Nanobody variants against a bacterial ester cyclase

The target was a bacterial ester cyclase, possibly one domain of a larger protein. Its site combined helices, strands and loops, including the C-terminal tail. All structures were modelled, and whether a replacement strengthened, weakened or maintained binding was decided by computation, without measurement.

Target sequence: MNAKDLVATYIEEVWNCGNLAALSDLTAPGFTYHLGGQPPRDLAGMEQFLAGTREAFPDWRVTVESIVGNESLVAVRWSGEVTHLGLFHGAPATGKKVSVSGINLYRIEGGKVAQEWEQMDSLGMLGQLGILPT

Starting nanobody: EVQLQASGGGFVQPGGSLRLSCAASGSTVSDYNIGWFRQAPGKEREFVSAIFNFFGEFSYYADSVKGRFTISRDNSKNTVYLQMNSLRAEDTATYYCAPLYLGKDGVKVDYWGQGTQVTVSS

Predicted complex (target, then binder):
Amino acid sequence: MNAKDLVATYIEEVWNCGNLAALSDLTAPGFTYHLGGQPPRDLAGMEQFLAGTREAFPDWRVTVESIVGNESLVAVRWSGEVTHLGLFHGAPATGKKVSVSGINLYRIEGGKVAQEWEQMDSLGMLGQLGILPT
Amino acid sequence: EVQLQASGGGFVQPGGSLRLSCAASGSTVSDYNIGWFRQAPGKEREFVSAIFNFFGEFSYYADSVKGRFTISRDNSKNTVYLQMNSLRAEDTATYYCAPLYLGKDGVKVDYWGQGTQVTVSS
């Protein structure tokens, strides 16, 4: 499986399906997940983050819009529409559909995802949820 | 429960700068979304700036201060700062910092602490 196919599979199984066995199988030892300026998460922290995300947005699903890279480094532009149906950082479910988008970078090592960096439009998401101050 | 104390206000001429501090005690400041608000005499309290931590950390500003004010967090000092540059007479107000909680219809503040006075005058 080439690096782009590995990353596409990772996004589908881990992010879109919430498949924790796939998360373990597709990641390298010492895997780290990096979201914006937050401290990096190890594998256990990533599992927690995925669970929280799927609690807030049970229909979480993203489309790979662009994928570029080589055998060691892959970049993905993604987008999706999700529904706020659970607790999200203290906010009760609003029932609102929101458009989400971002770019992730993946470092590949030994046919596994070694690191994942994510930047997403958090301001746009919170604006659509109606929870930004006006 | 976090306790926040705003400080660093003062008297400054137009075009000048001040840095406000929002020092946290009782809890770690990085566990909270923190906002700055201000209230001029006879006016409603208004939003100034916030530092949020949702799918990454980001800063958010009211249009009236964007480009002039910068919010930041220093976890080693358990403090959030508001750097105010290019100050104008209209920035004269009592400034408050508060933890922001998310509600169904937006952010909410459960209670207000003491503020710090900023006066911009010739």

Residues were numbered sequentially along each chain, not by an antibody scheme. Each variant was made from, and compared with, the reference: the best design up to that point, initially the starting nanobody.

Variant 1. L102→F, in CDR3, improved predicted binding and became the reference. Leucine had rested against target H89, A91 and I131; phenylalanine met target G90, A91, L126 and I131. The larger ring probably covered this nonpolar patch better. Binder F54 also reached target L129, and binder E57 gained a backbone hydrogen bond with target G36.

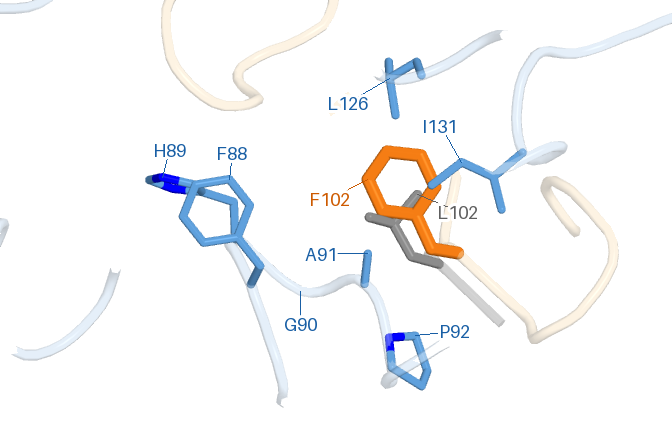
L102→F, with the old side chain gray, the new one orange and target residues, including G90, A91, L126 and I131, blue. The close-ups each come from a single predicted structure, whose polar contacts are dashed; the description keeps to bonds found in a majority of the models.

Variant 2. F102→Q greatly reduced predicted binding, so phenylalanine stayed. No reliable binding arrangement emerged. A polar amide was presumably a poor substitute for the ring against target A91, L126 and I131.

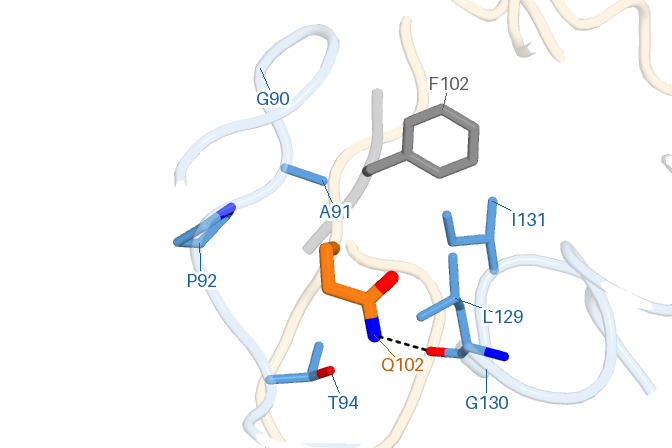
F102→Q near target G90, A91 and I131.

Variant 3. With V107→L, in CDR3, predicted binding was reduced, and valine was retained. Both side chains lay against target P133, so the contacts did not explain the loss.

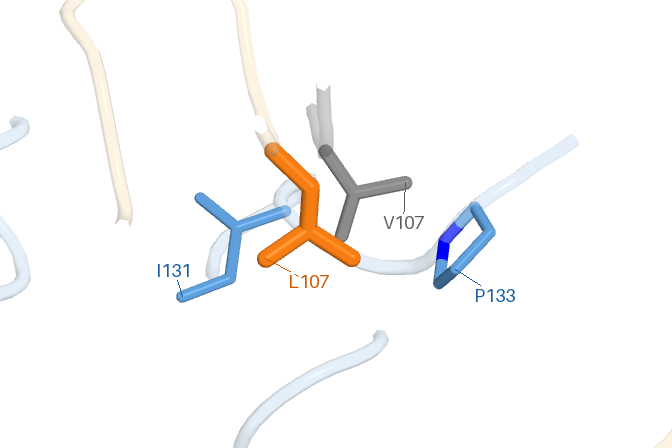
V107→L beside target I131 and P133.

Variant 4. K104→S, in CDR3, reduced predicted binding and was dropped. Lysine had only grazed target A93 and I131, and serine made no lasting contact. Binder E57 lost its bond with target G36, and binder F102 left target L126, suggesting an indirect role for lysine.

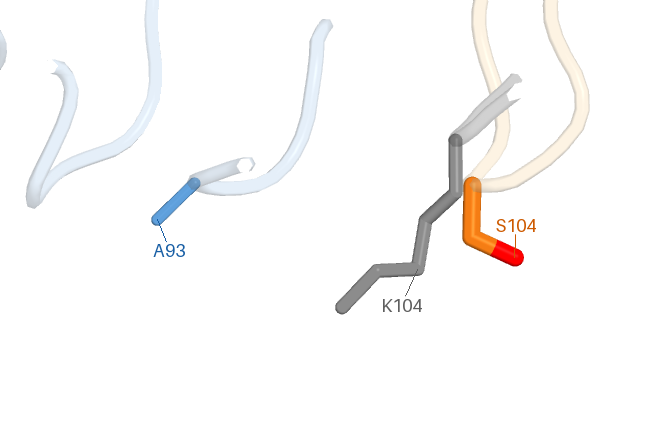
K104→S near target A93.

Variant 5. Replacing G106 in CDR3 (G106→I) sharply reduced predicted binding; glycine remained. It had lightly brushed target G130 and I131, whereas the isoleucine variant could not be placed reliably. A branched side chain may have crowded this approach or restricted the loop's backbone.

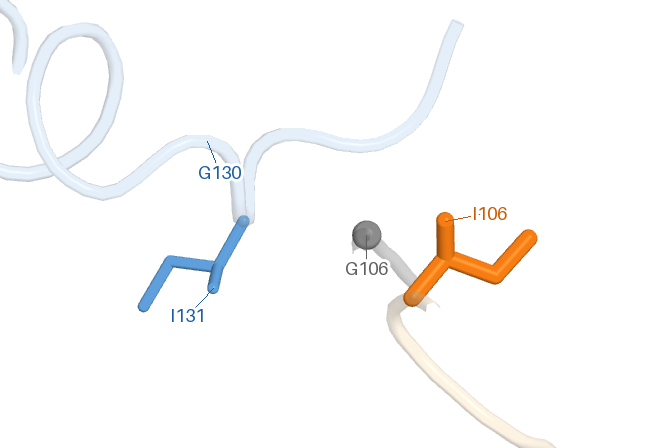
G106→I beside target G130 and I131.

Variant 6. F102→E left predicted binding much reduced and was discarded. Glutamate kept target I131 but exchanged G90, A91 and L126 for T94 and L129. In CDR2, binder F55 lost its backbone hydrogen bond to target S122, although binder N53 gained one to target H89. As with glutamine, a polar group seemed ill suited to the nonpolar patch.

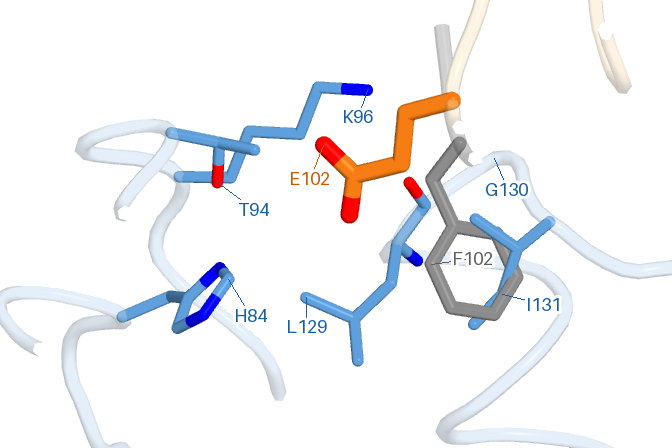
F102→E near target T94, L129 and I131, with the old binder superimposed on the new pose.

Variant 7. For K104→I, predicted binding was reduced, and lysine stayed. Isoleucine settled against target P92 instead of skimming A93 and I131. Binder F102, however, lost target G90 and L126, and the bond between binder E57 and target G36 disappeared. The new hydrophobic contact apparently did not compensate.

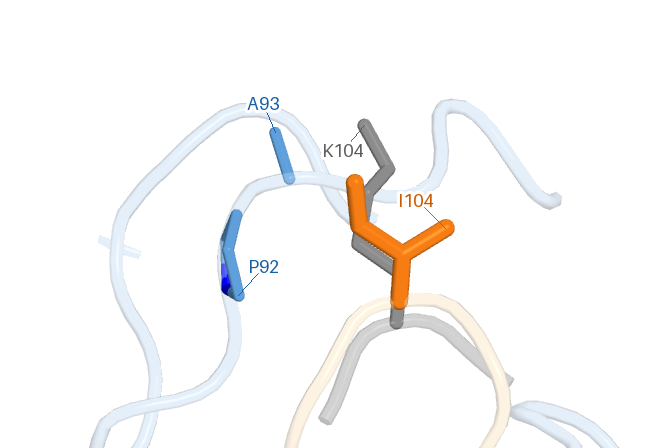
K104→I beside target P92 and A93.

Variant 8. K104→T reduced predicted binding and was not kept. Threonine just reached target P92, while binder F54, E57 and F102 lost target L129, G36 and G90, respectively. Every replacement here had shortened the side chain and removed its charge, so either property might have helped position the binder.

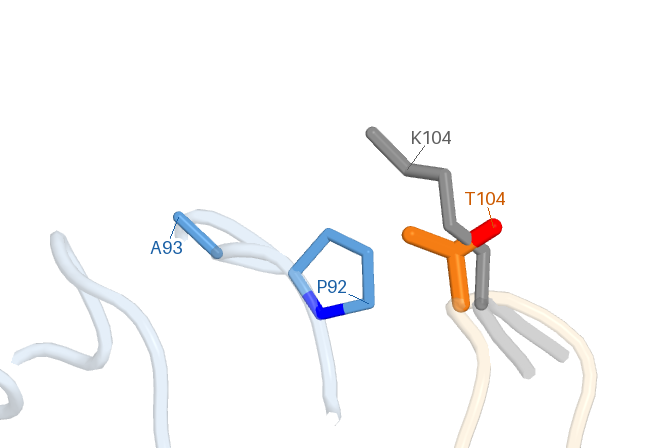
K104→T near target P92 and A93.

Variant 9. Predicted binding was improved by N53→L, in CDR2, which joined F102 in the reference. Asparagine had hydrogen-bonded to target Q38; leucine merely grazed target H89. However, the backbone of binder G56 now bonded to target Q38, and binder F55 gained target T53 and a backbone hydrogen bond to target H89. The benefit probably came from a better-seated loop.

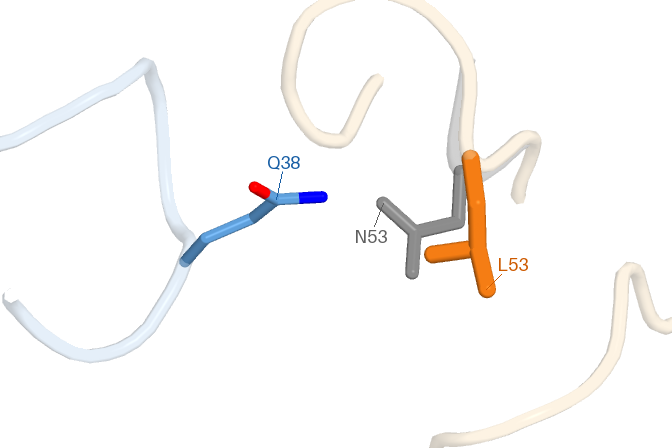
N53→L near target Q38.

Variant 10. F55→K, in CDR2, greatly reduced predicted binding and was rejected. Phenylalanine had nestled among target F49, T53, W60, F88, M120 and M125, its backbone bonded to target H89 and S122. Lysine gave no dependable model of the complex, plausibly because burying a charge in this hydrophobic pocket was costly.

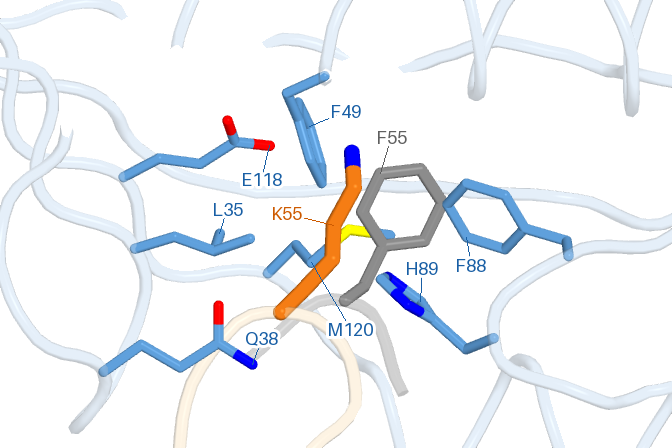
F55→K, with the variant superimposed on the earlier pose, near target F49, F88, H89 and M120.

Variant 11. With F52→A, in CDR2, predicted binding was severely reduced, leaving the reference as it was. The ring had lain against target L132 and P133, and without it the binding arrangement became uncertain. A methyl group was probably too small to cover the tail or support the loop.

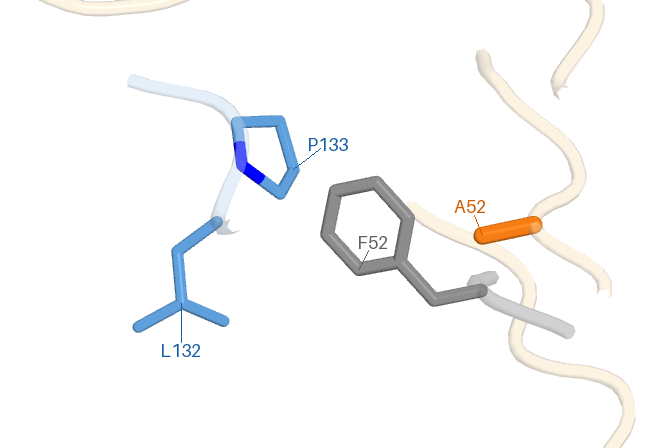
F52→A beside target L132 and P133.

Variant 12. F52→L improved predicted binding and was carried forward. Leucine kept target P133 but gave up L132. Binder F47, in the framework, gained target T134, and binder F55 gained target F57, while binder F102 lost target G90. Leucine may have supplied the bulk alanine lacked while letting its neighbours settle better than phenylalanine had.

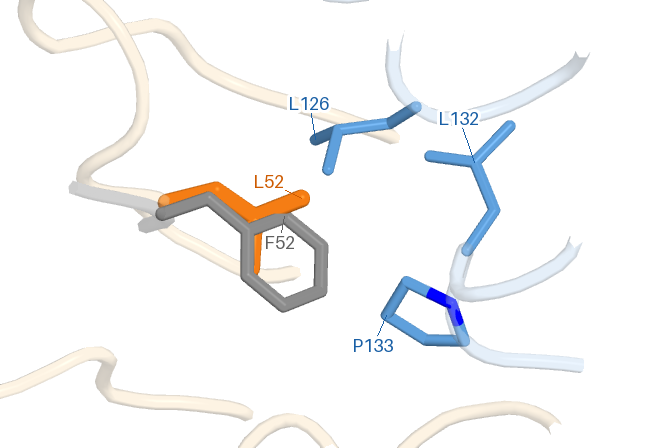
F52→L near target L126, L132 and P133.

Variant 13. F54→I, in CDR2, strongly reduced predicted binding, so the ring was kept. Isoleucine retained target F88, H89 and L126, but lost M125, L129 and the backbone hydrogen bond to S122. Binder F55 also slipped away from target T53, F57 and W60. Hydrophobicity alone seemed insufficient without the ring's reach and flat shape.

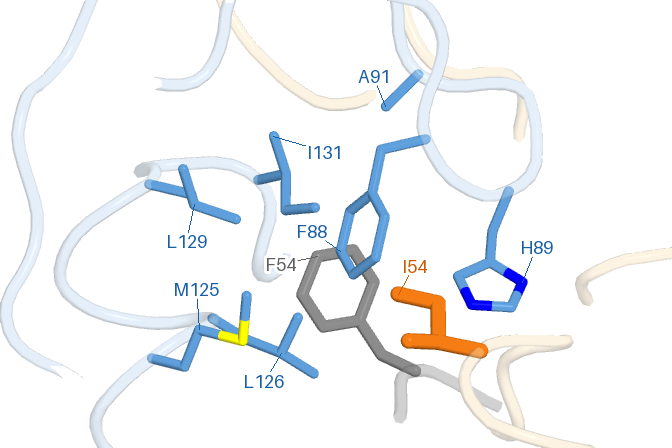
F54→I among target F88, H89, M125, L126 and L129.

Variant 14. Predicted binding was greatly reduced by F55→E, which was set aside. Glutamate abandoned the ring's pocket and lay against target Q38. Binder F54 lost target M125 and its bond to S122, and binder L52 lost target P133. The pocket thus appeared to disfavor charge of either sign.

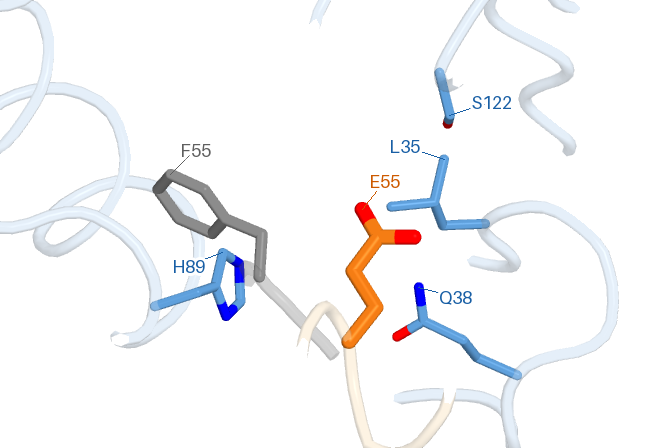
F55→E near target L35, Q38, H89 and S122, with the old binder superimposed on the new pose.

Variant 15. G56→W, in CDR2, reduced predicted binding by a wide margin; glycine stayed. Tryptophan leaned on target L35 and G36 but lacked glycine's backbone bond to Q38. Binder F55 lost target F49, and binder F54 lost target L129 and its bond to S122. The bulky indole probably displaced the loop.

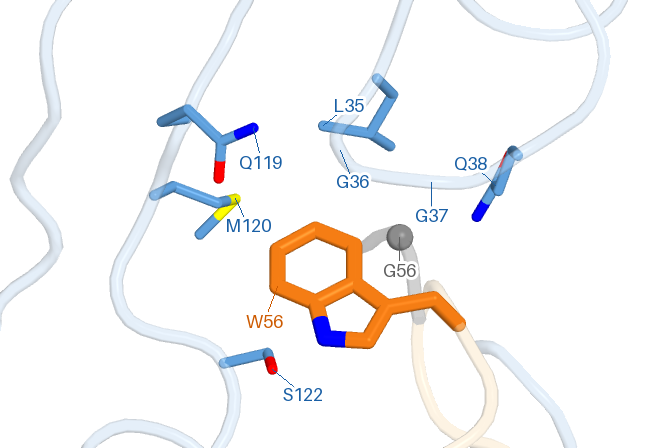
G56→W beside target L35, G36, G37 and Q38.

Variant 16. After V107→K, predicted binding was heavily reduced, and valine again remained. Its contact with target P133 gave way to a complex that could not be modelled reliably. Together with the leucine result, this suggested a preference for a compact, nonpolar side chain.

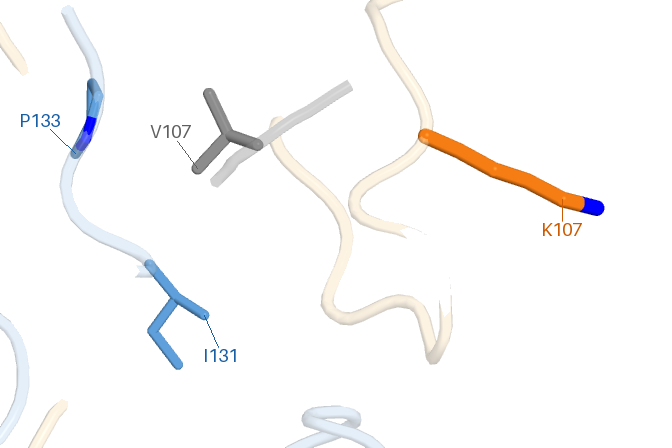
V107→K near target I131 and P133, with the variant superimposed on the earlier pose.

Variant 17. F55→H greatly reduced predicted binding and was not adopted. Histidine met target L35, Q38 and H89, hydrogen-bonding to the latter two, but lost phenylalanine's hydrophobic partners. Binder F54 again lost target M125 and its bond to S122. A polar ring seemed unable to anchor the loop in the pocket.

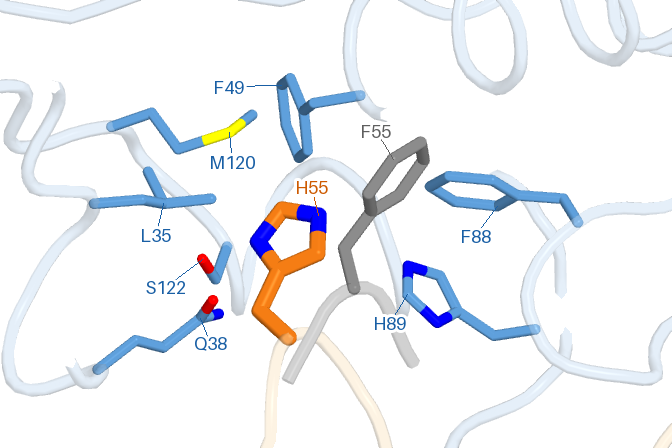
F55→H near target L35, Q38, F49 and H89, with the old binder superimposed on the new pose.

Variant 18. L53→G sharply reduced predicted binding, so leucine was retained. No convincing arrangement was found, although leucine had made only glancing contact with target H89. Glycine may have loosened CDR2, consistent with leucine shaping the loop better than asparagine had.

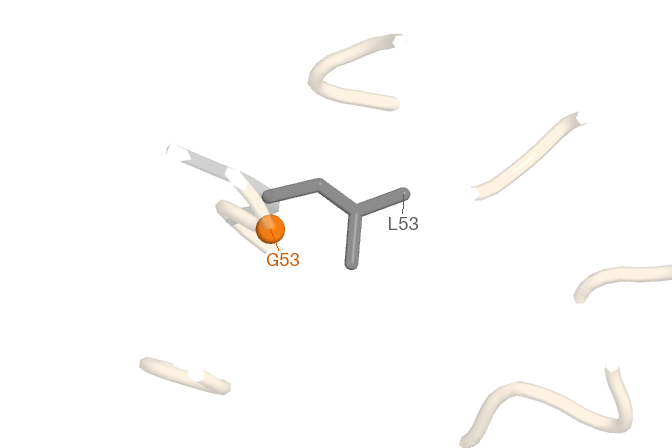
L53→G, with no target residue close enough to be drawn.

The best design overall was variant 12, carrying F52→L, N53→L and L102→F. Its predicted binding was greatly improved over the start, and its interface was modelled with confidence.

Final nanobody: EVQLQASGGGFVQPGGSLRLSCAASGSTVSDYNIGWFRQAPGKEREFVSAILLFFGEFSYYADSVKGRFTISRDNSKNTVYLQMNSLRAEDTATYYCAPLYFGKDGVKVDYWGQGTQVTVSS

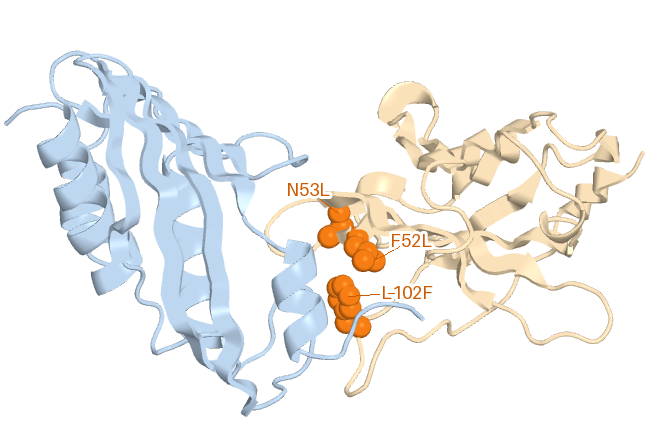
The whole final complex, with the target pale blue, the binder pale orange and side chains differing from the start as orange spheres.

The predictions favored an interface built on nonpolar rings. Binder F55 filled the pocket lined by target F49, F57, W60, F88, M120 and M125, binder F54 lay against target F88, H89, M125, L126 and L129, and binder F102 covered target A91, L126 and I131. Backbone hydrogen bonds tied CDR2 to target G36, Q38, H89 and S122. Around target P133, the models preferred leucine at binder position 52 and valine at 107. Binder F47, F58 and Y60 added contacts with the tail or the neighbouring helix but were never varied.

Elsewhere in the binder, the predictions favored leucine at 53, lysine at 104 and glycine at 56 and 106, whose backbones bonded to target Q38 and G130, respectively. They argued against polar or charged residues at 55 and 102, isoleucine at 54, longer side chains at 107, bulk in place of either glycine, and cutting 52 back to alanine or 53 to glycine.